Engineer: The target is a DUF910 family protein from Lactobacillales.

Target sequence: MAIASRNYRTLYDVQQLLKEFNVFVYVGKRLYDIELMAIELDNLYQSGVVDNSTYTKAKIVLRKEHREEQTRIKRGKLY

Starting nanobody, numbered sequentially rather than by an antibody scheme: ELQLVESGGGLVQAGGSLTVSCAASGFTSDVVYMHWSRQAPGKERELVATITSLGLLGYADTVKGRFTISRDNAKNTLYLQMNSLKPEDTAMYYCAREDSENVDEVYWGQGTQVTVSG

The two are predicted to dock like this:
């Protein structure tokens, strides 16, 4: 499947995109991994190896995953 | 109302320093990422520096070692300290916020002009 035509729905999908450019993010804390992936995705886009469509789709996934993880952390503190 | 307002731009000689600021107001959601981008005349907007909710930092290669992004959460203010300025740093500098509530949106300020002569 071509990178530009790929659907991006989950964090795993973004991890696979990054792996195709030899970028590996495995810190082991989910929020930390999400934020590092966002920085690395920015780097790939700035270098021109990832087009705007792919970058936008992947960034939306990372923001969504970030929101969900932040919400989970907040609710865990209240429980 | 949601606002990002940049300030602190101006004219500076090559080799000089300048700090630009971005005041955020009206946001009730959690910040995900904030960043500075810049656009020189006739060029595309480019990402300059990023700070994440956990405090992780990203920099464009062209500014590494010269620029420092930081924030003051108590003041809801983002900063960019620019040292060793070069004429090629001349651009409109924009603050941006990637928000947790509106994941499809990036919020932008109006920009502040930085002009480096010399």
């Amino acid at each position: 499947m071509a990178i530009a035509s790929r659907n991006y729905r989950t964090l795993y999908d973004v991890q696979q995109l990054l792996k195709e450019f030899n970028v590996f993010v495995y810190v082991g804390k989910r929020l930390y991994d999400i934020e590092l992936m966002a920085i690395e995705l920015d780097n790939l886009y700035q270098s021109g190896v990832v087009d705007n469509s792919t970058y936008t789709k992947a960034k939306i996934v990372l923001r969504k995953e970030h929101r969900e993880e932040q919400t989970r952390i907040k609710r865990g503190k209240l429980y | 109302e949601l606002q990002l307002v940049e300030s602190g731009g101006g004219l500076v000689q090559a080799g000089g320093s300048l700090t630009v600021s971005c005041a955020a107001s009206g946001f009730t959601s959690d910040v995900v990422y904030m960043h500075w981008s810049r656009q020189a005349p006739g060029k595309e907007r480019e990402l300059v520096a990023t700070i994440t909710s956990l405090g992780l930092l990203g920099y464009a290669d062209t500014v590494k070692g010269r620029f420092t992004i930081s924030r003051d959460n108590a003041k809801n203010t983002l900063y960019l300290q620019m040292n060793s300025l070069k004429p090629e740093d001349t651009a409109m500098y924009y603050c941006a916020r990637e928000d947790s509530e509106n994941v499809d949106e990036v919020y932008w300020g109006q920009g502040t002009q930085v002009t480096v002569s010399g």

Analyst: All structures and binding outcomes here are computed predictions, not measurements.

Engineer: In the binder's CDR2, Ser53 hydrogen-bonds to target Glu35 and His66, and its backbone also bonds to Glu35. Is Ser53Ala predicted to bind more strongly than the starting design, or more weakly?

Analyst: More strongly, so it becomes the working design. Ala53 keeps only the backbone bond, while binder Tyr33 gains contact with target Arg63. The hydroxyl seems dispensable, perhaps because its bonds barely repay the cost of shedding water.

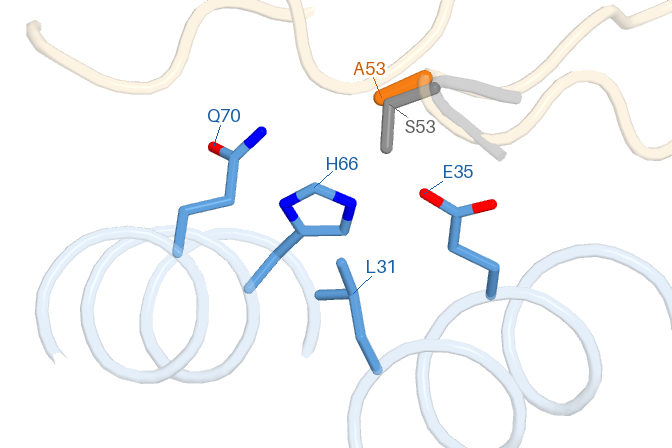
Ser53Ala near target Glu35 and His66, with the old side chain gray, the new one orange and target residues blue. Dashes in these pictures mark polar contacts in a single prediction; the description keeps to bonds found in a majority of the models.

Engineer: Binder Thr52 hydrogen-bonds to target Glu35 and rests against it and Ile39. Is predicted binding better after Thr52Tyr, or not?

Analyst: It's far worse, and no reliable bound arrangement emerges. Threonine probably fits a tight spot where a large ring can neither sit nor reproduce its hydrogen bond.

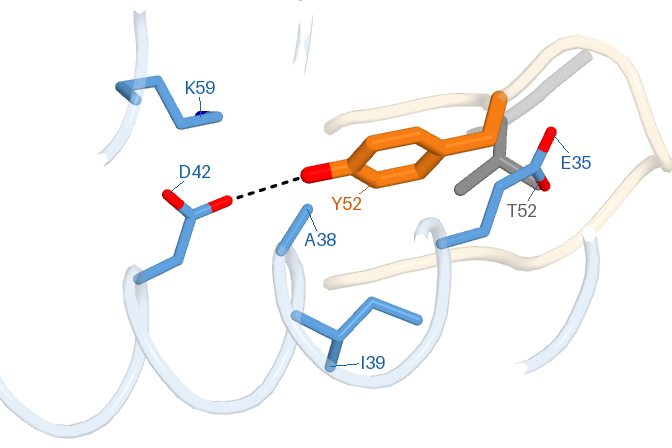
Thr52Tyr with target Glu35, Ala38 and Ile39.

Engineer: In CDR3, Glu98 forms salt bridges with target Lys59 and Arg63, and Ser100 lies against target Arg67. With Glu98Tyr+Ser100Tyr as the only difference, would modelled binding remain the same?

Analyst: No, it would fall sharply, leaving the binder's placement uncertain. Losing the acid that pairs with those basic residues is a plausible cause, though either new ring might also clash.

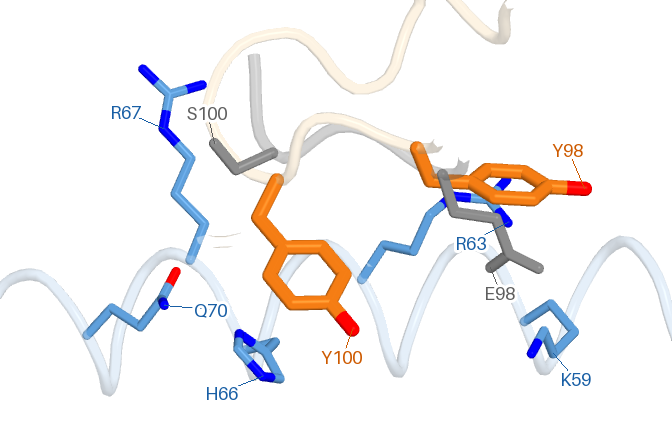
Glu98Tyr+Ser100Tyr laid onto the earlier design's pose, with target Lys59, Arg63 and Arg67.

Engineer: Binder Ala53 holds target Glu35 through its backbone. Does Ala53Tyr improve predicted recognition?

Analyst: No, recognition is about the same, and alanine stays. Tyrosine preserves the backbone bond and reaches target Leu31, His66 and Gln70. There appears to be room for a ring here, but little reward for filling it.

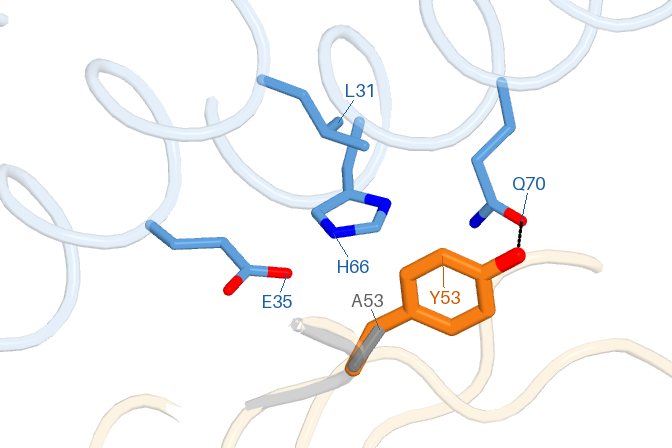
Ala53Tyr with target Leu31, Glu35, His66 and Gln70.

Engineer: Asp99 in CDR3 only grazes target Arg63. Could Asp99Trp weaken the interaction?

Analyst: Yes, it is predicted to. Tryptophan also just brushes Arg63, so its bulk adds no useful packing. The cost may come from removing negative charge near a basic patch or from disturbing the loop.

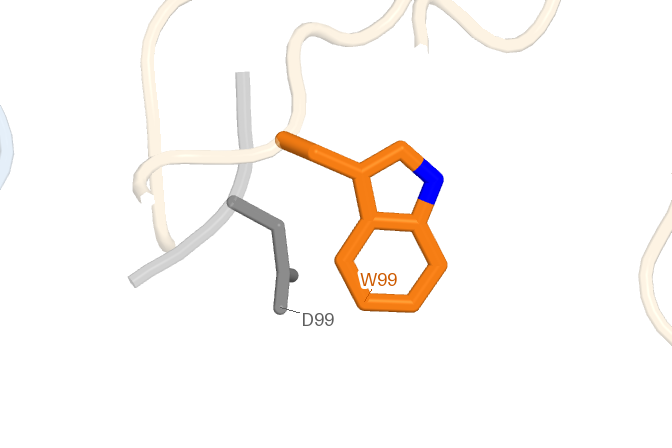
Asp99Trp, with no target residue close enough to draw.

Engineer: Gly55 in CDR2 has marginal contact with target Glu35. Should we expect Gly55Leu to be a stronger binder than the working design, or a weaker one?

Analyst: A weaker one, in the prediction. Leucine's contact is equally marginal, so the interface offers no explanation. Glycine may allow a turn that leucine strains.

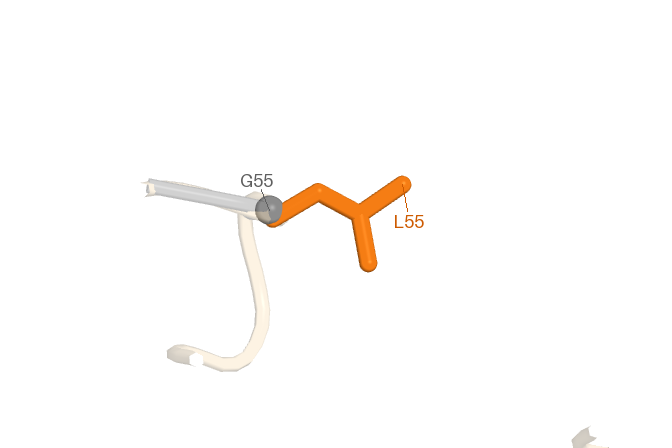
Gly55Leu, with no target residue near enough to show.

Engineer: Binder Leu56 sits against target Tyr32, Glu35 and Leu36. Binder Val103 meets target Arg63 and Lys64, with a backbone hydrogen bond to Arg63. Is computed binding better after Leu56Met+Val103Asp?

Analyst: No, it's worse. Methionine keeps the same neighbours, while aspartate keeps the backbone bond but loses the packing. Binder Thr50 picks up target Ile39, and binder Tyr33 leaves target Glu35. Valine may suit the hydrocarbon stems of arginine and lysine better than an acid does, but this mutant doesn't isolate that effect.

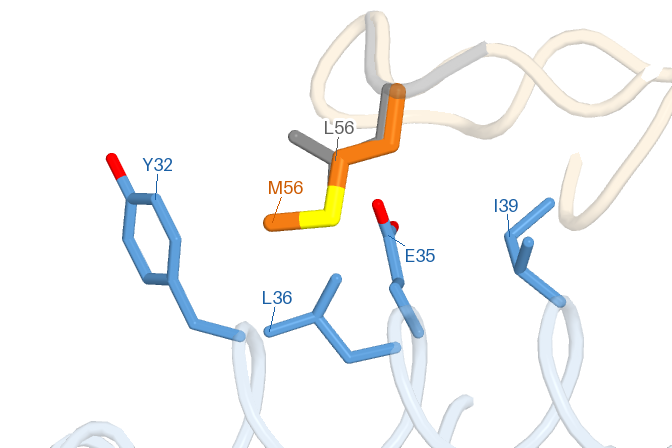
Leu56Met with target Tyr32, Glu35, Leu36 and Ile39.

Engineer: In CDR2, Ala53 has its backbone bond to target Glu35, and Leu57 skims target Ile39. Would predicted binding remain the same with Ala53Lys+Leu57Tyr?

Analyst: No, it would drop greatly, with no dependable model of the complex. Position 53 tolerates tyrosine, so size alone there is an unlikely cause. Lysine's charge or the ring at 57 could be responsible.

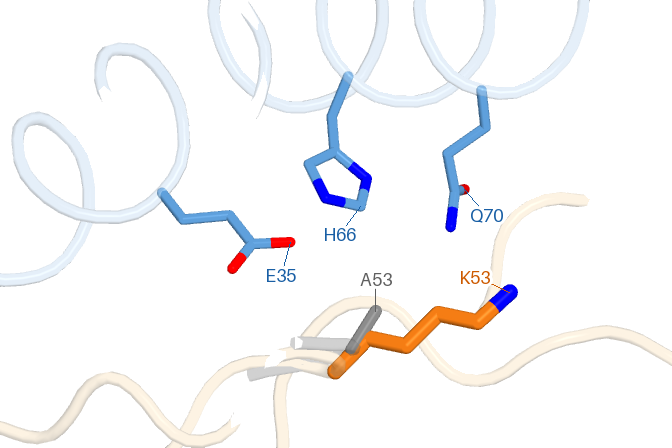
Ala53Lys with target Glu35, His66 and Gln70.

Engineer: Tyr33 in CDR1 contacts target Glu35, Ala38, Arg63 and His66, while Asp104 in CDR3 hardly reaches target Ile60 and Arg63. Does Tyr33Phe+Asp104Glu improve recognition?

Analyst: Yes, predicted recognition improves, and both mutations join the working design. Phe33 trades target His66 for Lys59, and Glu104 settles against target Ile60. Binder Val32 also meets target Arg63, and binder Ser100 gains a backbone hydrogen bond to target Arg67. A less polar ring and a longer acid may seat the loops better, though neither can take the credit alone.

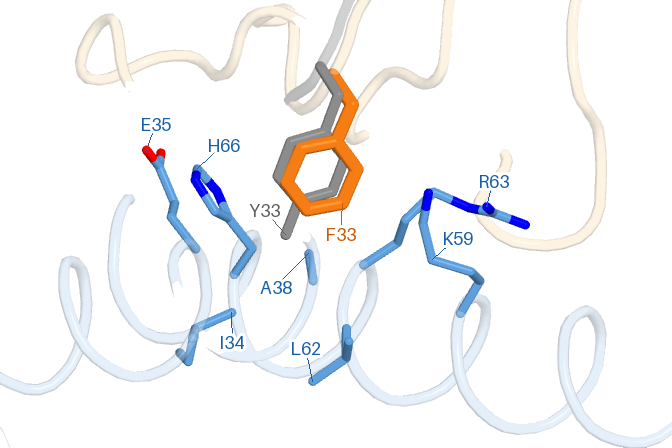
Tyr33Phe with target Glu35, Ala38, Lys59, Arg63 and His66.

Engineer: Binder Tyr59 lightly touches target Asn43 and Gln46, and binder Glu98 still pairs with target Lys59 and Arg63. Could Tyr59Arg+Glu98Phe weaken the interaction?

Analyst: Yes, the predicted loss is large, and the binder cannot be placed with confidence. Phenylalanine cannot form salt bridges, which again points to Glu98, although the added arginine may contribute.

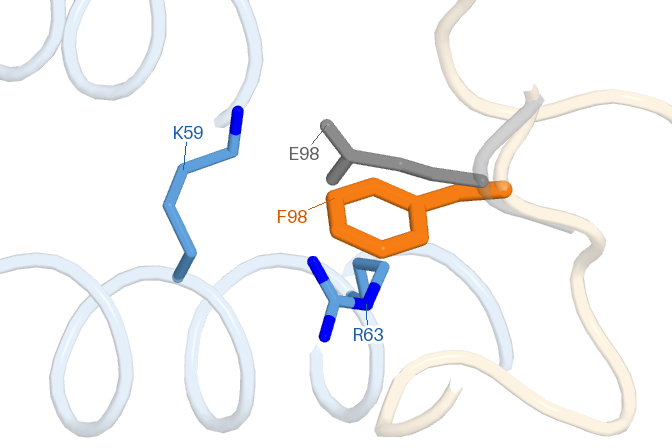
Glu98Phe laid onto the earlier design's pose, with target Lys59 and Arg63.

Engineer: In CDR3, Asn102 has no lasting target contact, and Glu105 just brushes target Arg63. Which describes Asn102Gly+Glu105Pro, a stronger predicted binder or a weaker one?

Analyst: A much weaker one. Gly102 grazes target Arg67, and Pro105 makes no consistent contact. Target Arg63 loses its packing with binder Val32 and Phe33 and its bond to the backbone of binder Val103. Glycine loosens a backbone and proline restricts it, so the pair may reshape the loop around Arg63.

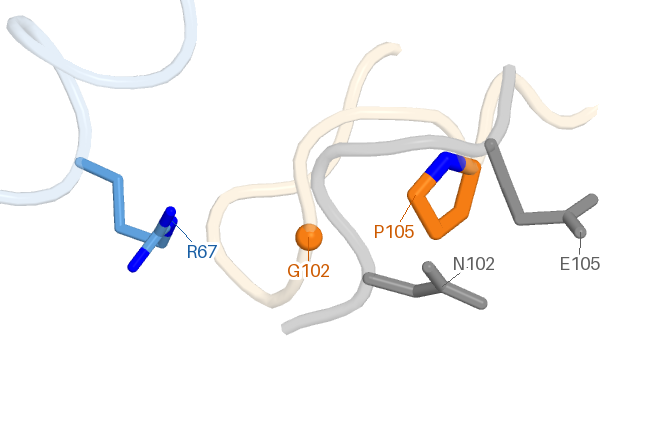
Asn102Gly+Glu105Pro with target Arg67, the old binder laid onto the new pose.

Engineer: Ser29 in CDR1 has no regular partner on the target, and Leu57 in CDR2 only skims target Ile39. Is predicted binding better after Ser29Gly+Leu57Thr, or not?

Analyst: Better, yes, and this mutant becomes the working design. Both positions remain peripheral. Binder Val103 gains target Arg67, while binder Glu104 loses its packing against target Ile60. These contacts don't clearly explain the gain, which may come from an indirect adjustment of the loops.

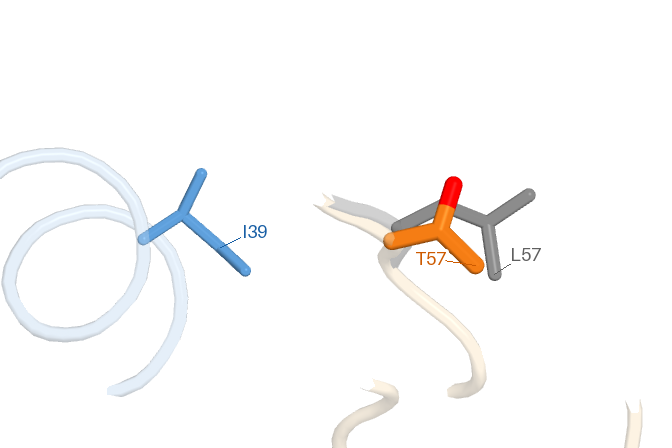
Leu57Thr with target Ile39.

Engineer: Binder Ala53 bonds through its backbone to target Glu35, and binder Glu98 bridges target Lys59 and Arg63. If Ala53Asn+Glu98Gln were the only difference, would binding remain the same?

Analyst: No, it is expected to decrease steeply, and no trustworthy pose emerges. Glutamine is about glutamate's size but neutral, which suggests that the charge matters. Asn53 could share the blame.

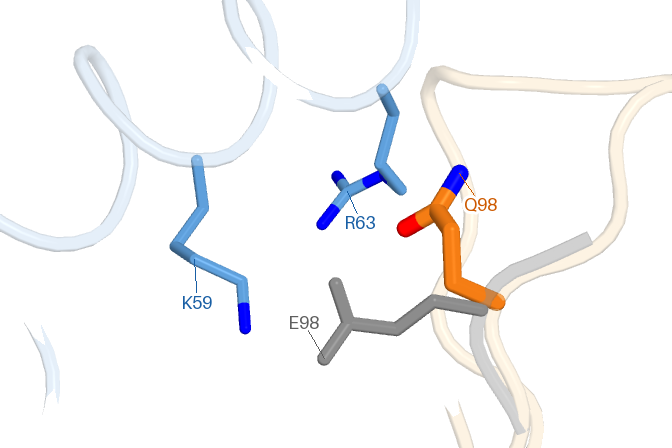
Glu98Gln laid onto the earlier design's pose, with target Lys59 and Arg63.

Engineer: Ala53Ser restores the binder's original residue where alanine offers only the backbone bond to target Glu35. Does it improve modelled recognition?

Analyst: No, recognition is essentially unaffected, so alanine stays. Serine keeps that bond and regains its side-chain bonds to target Glu35 and His66. They again seem to bring no net benefit, and alanine's earlier advantage apparently depends on the surrounding sequence.

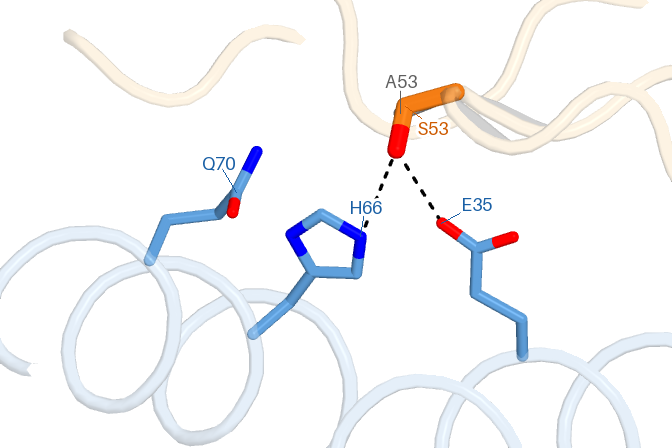
Ala53Ser with target Glu35, His66 and Gln70.

Engineer: Asp30 in CDR1 forms a salt bridge with target Lys74. Binder Ser100 rests on target Arg67 and bonds to it through the backbone. Could Asp30Pro+Ser100Asp weaken the interaction?

Analyst: Yes, the prediction is weaker. Pro30 meets target Gln70 instead, and Asp100 scarcely reaches Arg67. Binder Val32, Leu47 and Val103 lose some packing, while Phe33 and Glu104 gain some. The lost salt bridge and the looser hold on Arg67 are both plausible causes.

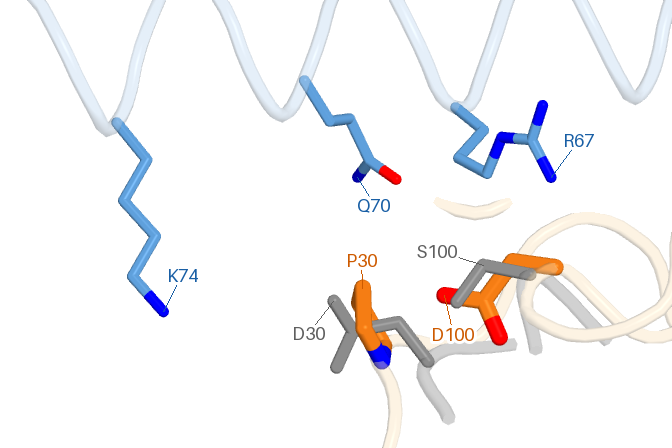
Asp30Pro+Ser100Asp with target Arg67, Gln70 and Lys74.

Engineer: Binder Tyr59 sits at the fringe of target Asn43 and Gln46. Is Tyr59Asn predicted to be a stronger binder or a weaker one?

Analyst: Neither; it is about equivalent, and tyrosine stays. Asn59 grazes only Asn43. Target Gln46 gains contact with binder Ala60 but loses its bond to the backbone of binder Leu47, changes that may offset each other.

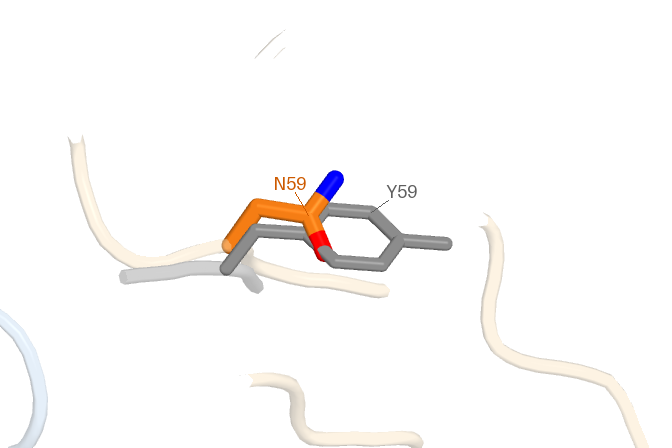
Tyr59Asn, with no target residue close enough to draw.

Engineer: Which design comes out best overall?

Analyst: The one carrying Ser29Gly+Tyr33Phe+Ser53Ala+Leu57Thr+Asp104Glu. It is predicted to bind far better than the start, with a confidently modelled interface.

Final sequence: ELQLVESGGGLVQAGGSLTVSCAASGFTGDVVFMHWSRQAPGKERELVATITALGLTGYADTVKGRFTISRDNAKNTLYLQMNSLKPEDTAMYYCAREDSENVEEVYWGQGTQVTVSG

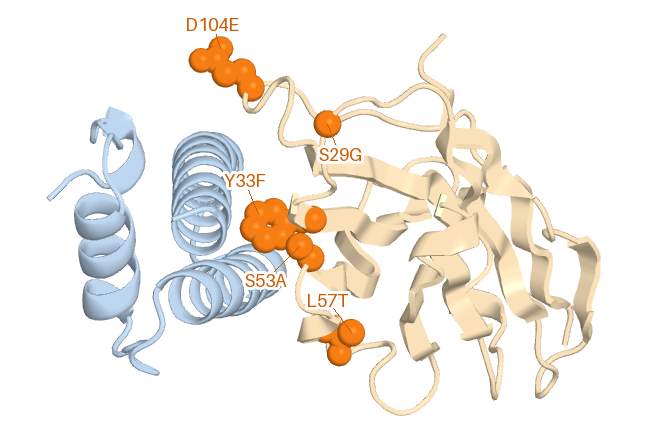
The final complex, with the target pale blue, the binder pale orange and side chains that differ from the start as orange spheres.

Engineer: What does this target want from a binder?

Analyst: On the target's basic helical patch, the predictions favor an acid at binder position 98, paired with target Lys59 and Arg63. Every mutant lacking it fares far worse, though each carries another mutation too. Around it, they favor nonpolar binder Val32, Phe33 and Val103 against target Arg63, small Ser100 at target Arg67, and acidic Asp30 near target Lys74.

Around target Glu35, they favor a compact hydrogen-bonding threonine at binder position 52, backbone bonds from 53 and 54, and leucines at 54 and 56 covering the nearby hydrophobic surface. Framework Leu47 adds contact with target Asp42 and Gln46, although neither it nor Leu54 is varied here. Binder position 53 accepts alanine, serine or tyrosine.

The predictions argue against bulk at binder positions 52, 55 and 99, and against the glycine and proline pair in CDR3. The paired mutants also suggest avoiding new acids at 100 or 103, where they give up close packing without gaining a salt bridge.